# Designing a minibinder for the acetolactate synthase small subunit

The target is the acetolactate synthase small subunit from Bacteroidota.

Target sequence: MKEKRFKLSVFTENMPGMLSRITIIFTRRKINIESLNVSESEVKGISRFKIVVHTSEEQIIKITKQLEKQVDVLKANYYSESDMLLQGLEGTKFSKNTIN

Starting binder: NPLKIKLEINIEEEDGYLIIQIKYTELKKDDEEEEEEEEGKKTVNLPLPKKYDAALKSEIIQVGEEMKKAGKSFNDVLLAIAKILQSH

Computed backbone of the complex, before any changes:
């Protein structure tokens, strides 16, 4: 199973509670968080988590689905290292649609 | 047998954010100059809690350092900090 670096973008309410829940999700799967950044989104009351992990694509798909089931999660998307390159080449496409 | 590993936990406030940096640095033996390698650096940036004060900052630092001395993972440290922030 080949591991790659992924960036996970999660839009949530209840930032303090979701910080704990997100950390637990990765910990249960034995995946170390490489970095975690929380900022306010353009929508008041909605925070954006940007999480970098090194794991398999199988795991990041499962994590993304699990995150979308959380009551306070509005949207979760992941990007591989390749997708981050393509995102830069295609301009701001993901930044416009991160809430959809 | 642990090698010489430098563990640092730095907590800063910047523009309404709480920045938590945990740095792992492998140190060379005494017969070589000390040189830091950045491969172990991990960062967390969070919005400041509503009641962030010196006591809360000290609690976060102390818990983080105790867990690092106990060999807990970065995720374990982050979870402990998150629980402190939830409870103020």
């Amino acid at each position: 199973m080949k591991e790659k670096r992924f960036k996970l973008s999660v839009f949530t309410e209840n930032m303090p509670g979701m910080l704990s829940r997100i950390t637990i999700i990765f910990t249960r799967r034995k995946i170390n968080i490489e970095s975690l950044n929380v900022s306010e989104s353009e929508v008041k009351g909605i925070s954006r988590f940007k999480i970098v992990v090194h794991t398999s694509e199988e795991q990041i798909i499962k994590i993304t689905k699990q995150l979308e089931k959380q009551v306070d999660v509005l949207k979760a998307n992941y990007y591989s290292e390749s997708d981050m390159l393509l995102q830069g080449l295609e301009g701001t496409k993901f930044s416009k649609n991160t809430i959809n | 047998n642990p090698l010489k590993i430098k563990l640092e936990i730095n907590i800063e406030e910047e523009d309404g954010y709480l920045i938590i940096q945990i740095k792992y640095t492998e140190l060379k033996k005494d017969d070589e100059e000390e040189e830091e390698e950045e491969e172990g650096k991990k960062t967390v940036n969070l919005p400041l809690p509503k009641k962030y004060d010196a006591a809360l900052k000290s609690e976060i630092i102390q818990v983080g350092e105790e867990m690092k001395k106990a060999g807990k993972s970065f995720n374990d440290v982050l979870l402990a900090i998150a629980k402190i922030l939830q409870s103020h």

Every structure and binding verdict here comes from prediction, not experiment.

## The binder's second helix and fourth strand

Q: What happens with K to N at position 41, N to L at 75, L to V at 78 and L to N at 79?

A: The variant underperforms the start in silico and has no reliable pose. Binder N75 hydrogen-bonds to target T27 and the backbone of I31 and I33, which a leucine side chain cannot do. Shrinking binder L78 and making L79 polar may also cost packing on the target's helix.

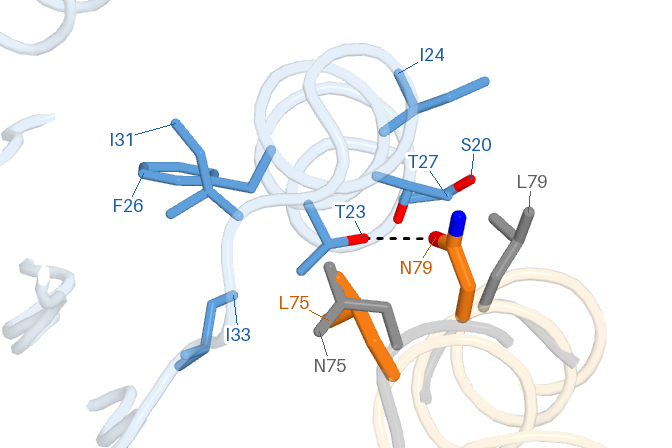
N to L at 75 and L to N at 79 near target S20, I24 and T27, with old side chains gray, new ones orange and target residues blue. Dashes in these pictures mark polar contacts in a single prediction; the description keeps to bonds found in a majority of the models.

Q: How about L to I at position 79 and A to S at 82?

A: Predicted binding holds level, so the start remains the best design so far. Binder I79 keeps target I24 and trades S20 for T23. Binder S82 adds hydrogen bonds to the target backbone at P16 and S20, but binder Q86 loses its bond to S20, perhaps cancelling the gain.

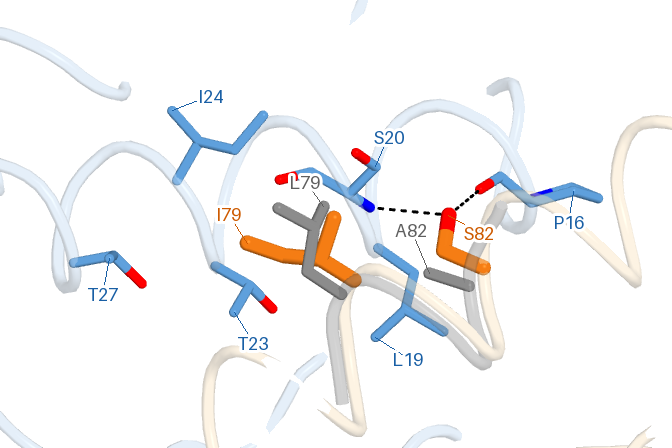
A to S at 82 and L to I at 79 beside target P16, S20 and I24.

Q: What comes of N to F at position 45 and Q to E at 86?

A: This is expected to be a weaker binder. Binder N45 pairs its backbone with target L36 and V38 and rests against N37, while Q86 hydrogen-bonds to target S20. The variant's pose is too uncertain to show which substitution matters.

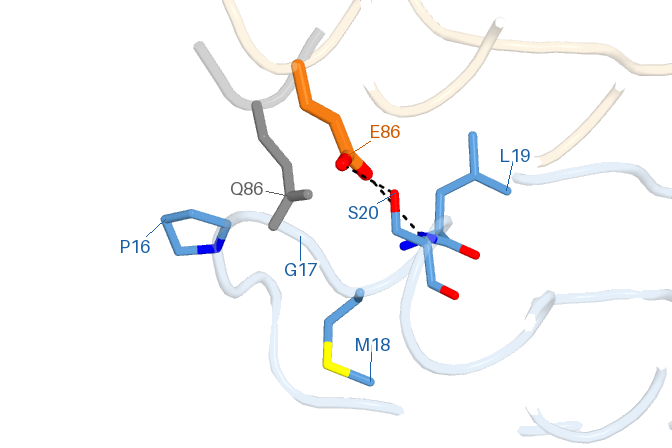
Q to E at 86 near target P16, G17 and S20.

Q: And P to K at position 47, L to A at 78, L to P at 79 and A to M at 82?

A: The design underperforms in silico, with no dependable placement. All four original residues lie against the target. Proline tends to break helices, and methionine may crowd the spot where binder A82 meets target L19 and S20.

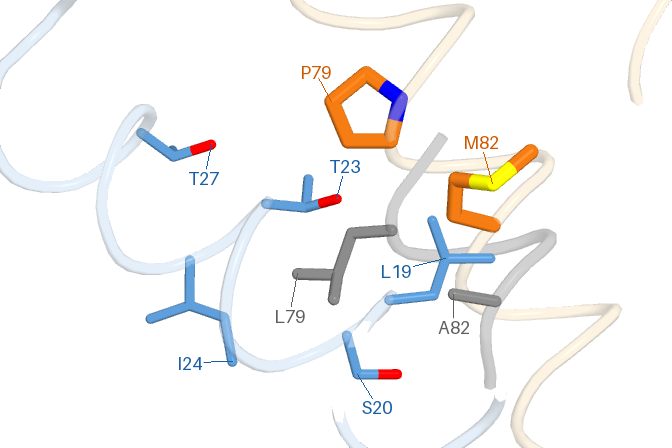
A to M at 82 and L to P at 79, overlaid on the earlier pose by target L19, S20 and I24.

Q: What about N to R at position 75 and L to M at 79?

A: A weaker binder is expected, and its pose is unresolved. Arginine can donate hydrogen bonds, but may be too long to reproduce those of binder N75. Methionine also alters the surface offered to target S20 and I24.

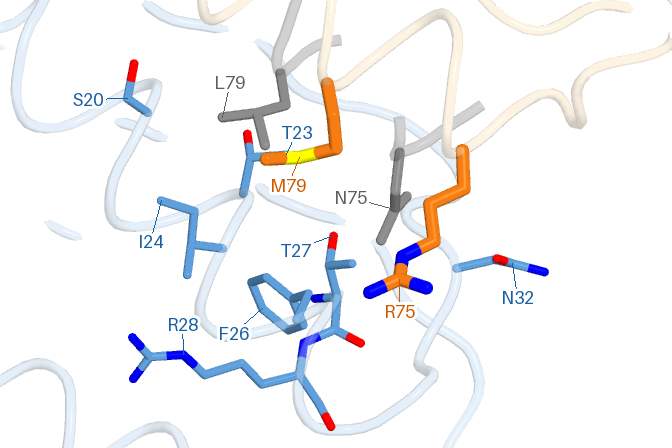
N to R at 75 and L to M at 79, overlaid on the earlier pose near target I24 and T27.

Q: What follows from K to E at position 42, T to Q at 43, N to D at 75 and L to I at 85?

A: This trial underperforms in silico, without a settled pose. Aspartate matches asparagine's shape but lacks its hydrogen-bond donor, a plausible problem at binder position 75. Binder E42 could also repel target E34.

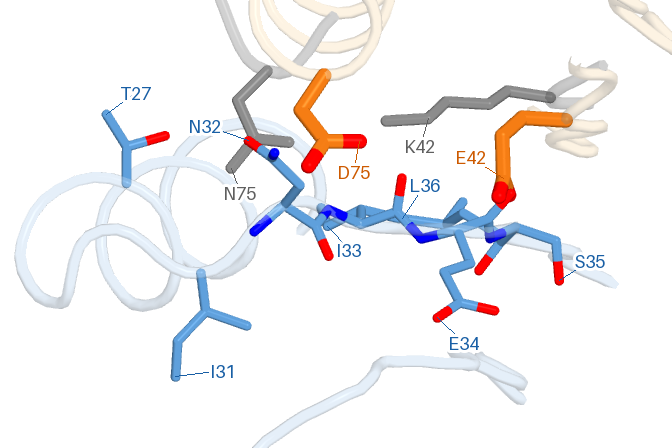
N to D at 75 and K to E at 42, overlaid on the earlier pose near target T27, I33 and E34.

Q: How does the design fare with V to E at position 44, N to R at 45, N to M at 75 and L to P at 85?

A: It is expected to be a weaker binder, and no trustworthy pose emerges. Binder 75 loses its polar amide, a charge replaces the valine against target L36, and proline enters the binder's helix. Any of these could contribute.

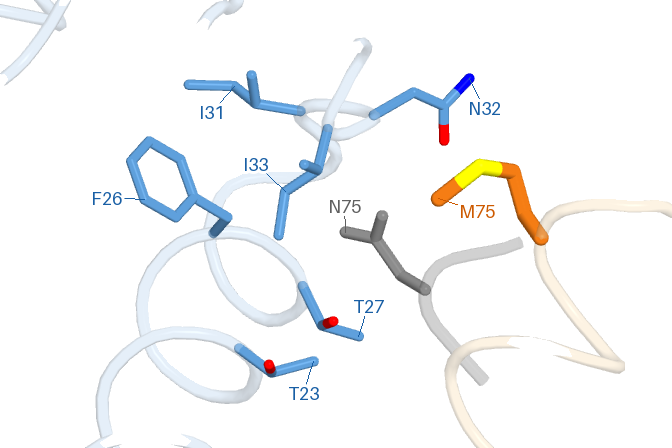
N to M at 75, overlaid on the earlier pose near target T27, I31 and I33.

Q: What do L to I at position 78 and K to T at 83 do?

A: The variant matches the start in silico. Binder I78 reaches target L19 and I33 as well as T23, while T83 gives up a faint contact with S20. Losses elsewhere, including the bond from binder Q86 to target S20, may offset the broader packing.

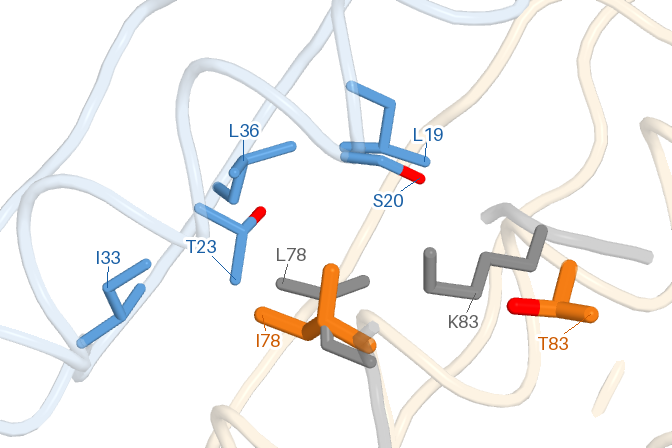
L to I at 78 and K to T at 83 near target L19, T23 and I33.

## Along the target's strand

Q: What about Y to N at position 17 and T to L at 43?

A: The computed result is about even, though the pose is uncertain, and the start stays. Binder Y17 had rested on target S39. Binder T43 bonds to target L36 through its backbone, which leucine could in principle do too.

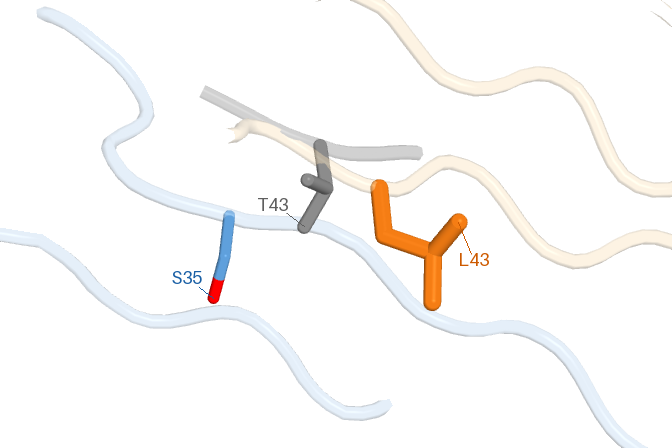
T to L at 43 beside target S35.

Q: What happens with I to V at position 9, Y to L at 17, P to A at 47 and I to L at 60?

A: This is expected to be a much stronger binder, and it becomes the best design so far. Binder P47 lay against target M15 and V38, but proline has no backbone NH to donate. A47 has one, and forms a backbone hydrogen bond with target V38.

Binder T43 also gains a backbone bond to target E34, and binder L48 takes over the packing on M15 and V38. Binder L17 leaves target S39, while positions 9 and 60 make no lasting contact. Longer strand pairing is the likely explanation, although no substitution is tested alone.

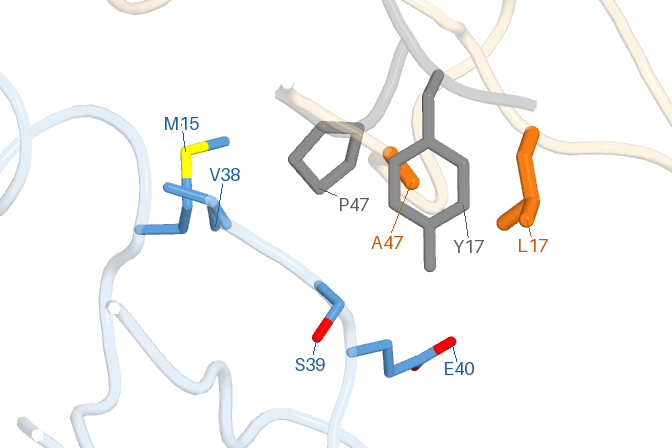
P to A at 47 and Y to L at 17 near target M15, V38 and S39.

## Where strand and helix meet the target

Q: On this background, what do V to W at position 44 and N to L at 75 do?

A: The variant underperforms badly in silico and loses its well-defined pose. Leucine again removes the side-chain hydrogen bonding of binder N75, and tryptophan may be too bulky beside target L36.

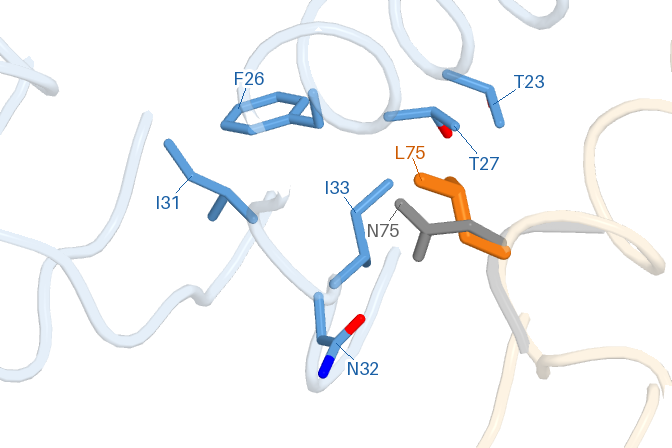
N to L at 75, overlaid on the earlier pose near target T27, I31 and I33.

Q: How about K to R at position 42 and Q to E at 86?

A: The pair outperforms the best design so far in silico and is carried forward. Binder R42 stays against target E34, whose charge complements it, and adds a hydrogen bond to the I33 backbone. Binder E86 bonds to target S20, which Q86 no longer did. Its earlier showing alongside F45 may therefore reflect the phenylalanine or the different background.

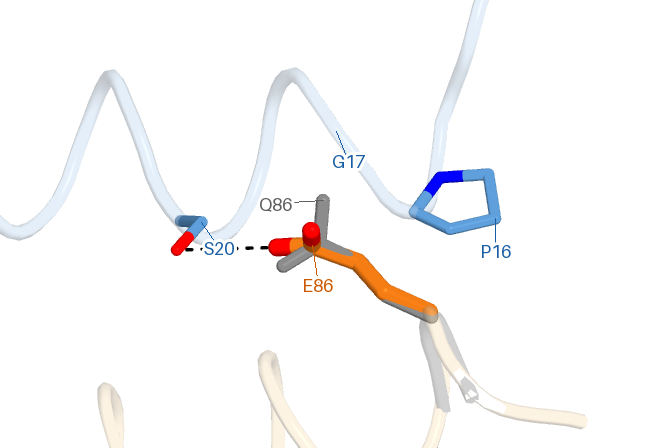
Q to E at 86 by target P16, G17 and S20, with the old binder overlaid on the new pose.

Q: And R to E at position 42 with L to M at 78?

A: A far weaker binder is expected. Binder E42 loses the bond to target I33 and the contact with E34, consistent with like charges repelling. Meanwhile, binder 78 shifts from target I33 to L19, so the blame may be shared.

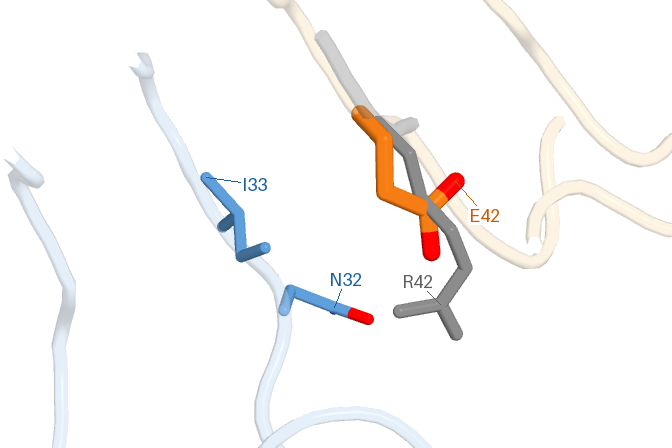
R to E at 42 near target N32 and I33, with the old binder overlaid on the new pose.

Q: What comes of L to E at position 48 and E to Y at 86?

A: The design underperforms by a wide margin in silico, with no reliable pose. A charge replaces the leucine against target M15, and a large ring replaces the carboxylate bonded to target S20. Either could be costly.

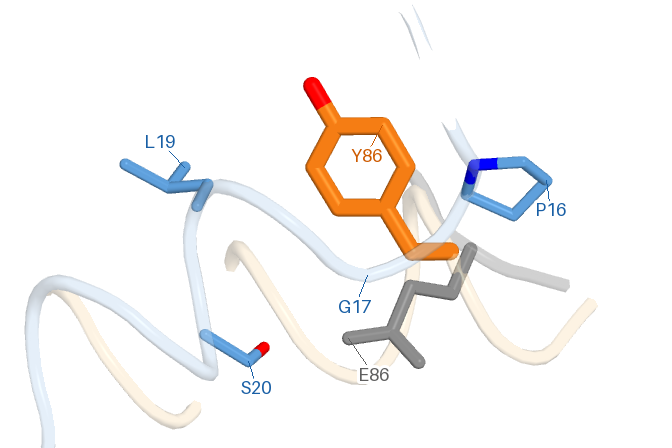
E to Y at 86 near target P16, G17 and S20.

Q: What about F to Y at position 74 and A to G at 82?

A: This is expected to be a much weaker binder. Binder Y74 still meets target I33, but binder N75 loses its bond to that residue's backbone. Binder G82 only grazes target L19 and S20, and glycine may also loosen the helix.

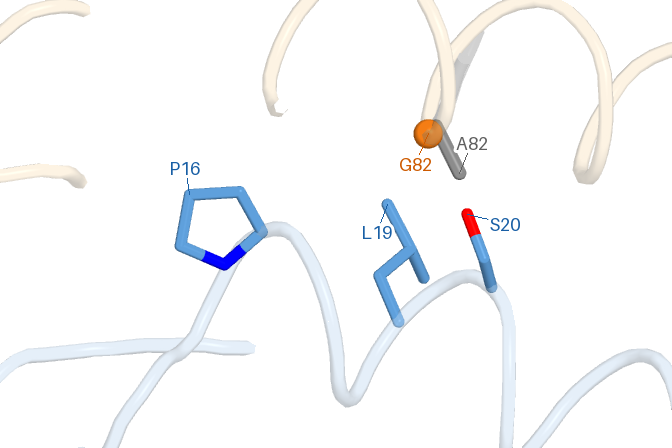
A to G at 82 beside target P16, L19 and S20.

Q: What do V to A at position 44 and I to V at 81 bring?

A: The variant outperforms the best design so far in silico and replaces it. Binder A44 only brushes target L36, V81 has no lasting target contact, and binder A47 gains contact with target S39. These shifts do not clearly explain the improvement.

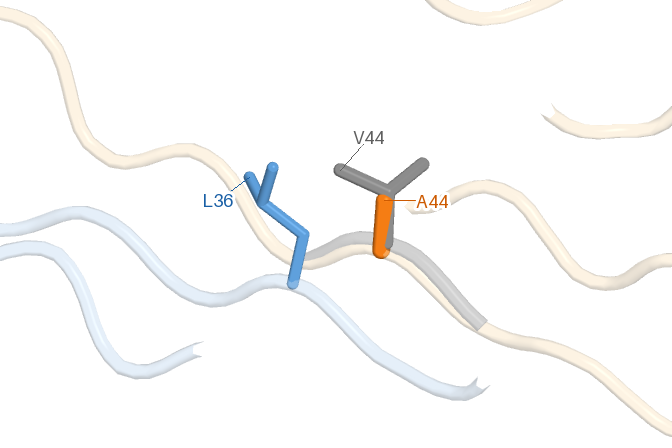
V to A at 44 beside target L36.

## Beyond the contact surface

Q: What happens with E to D at position 12 and D to T at 53?

A: Expected binding is essentially unchanged, and neither substitution is kept. Neither binder position holds a contact with the target, before or after.

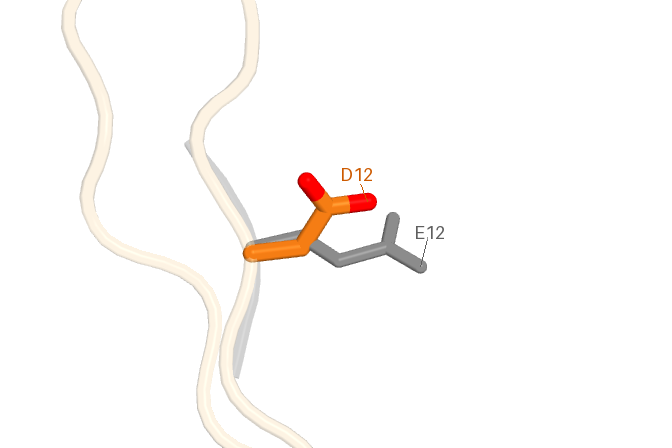
E to D at 12, with no target residue close enough to draw.

Q: And Y to H at position 24 with S to A at 87?

A: The result is a tie in silico, so the best design so far stands. Both binder positions lack lasting target contacts, and added packing between binder R42 and target I33 brings no evident benefit.

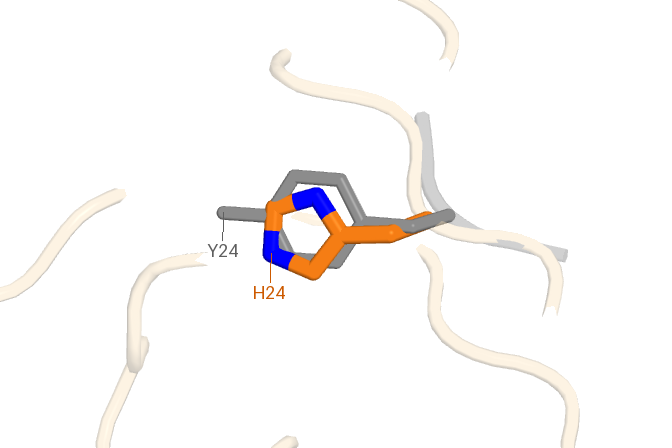
Y to H at 24, with no target residue close enough to draw.

## What this target wants

The overall best design carries V9, L17, R42, A44, A47, L60, V81 and E86. It has a confidently modelled interface and is expected to be a much stronger binder than the start.

Final binder: NPLKIKLEVNIEEEDGLLIIQIKYTELKKDDEEEEEEEEGKRTANLALPKKYDAALKSELIQVGEEMKKAGKSFNDVLLAVAKILESH

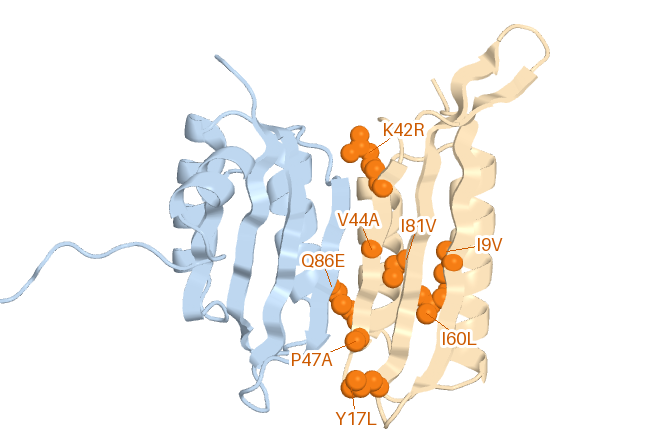
The final complex, with the target pale blue, the binder pale orange and side chains that differ from the start as orange spheres.

The predictions favor a binder strand whose positions 43, 45 and 47 pair through the backbone with target E34, L36 and V38. Alanine suits binder 47, probably by freeing a backbone NH, and a small side chain suffices at 44. Arginine at binder 42 complements target E34 and bonds to I33.

On the binder's helix, they favor N75 for hydrogen bonds to target T27, I31 and I33. Hydrophobic residues at binder 74 and 78 cover target I33, and one at 79 meets I24. Binder 82 suits alanine or serine against target L19 and S20, while E86 bonds to S20.

Every variant replacing binder N75 fares worse in silico, as do those with glutamate at 42 or 48, glycine or methionine at 82, or proline within this helix. Each comes with other substitutions, so these are patterns to avoid rather than isolated causes.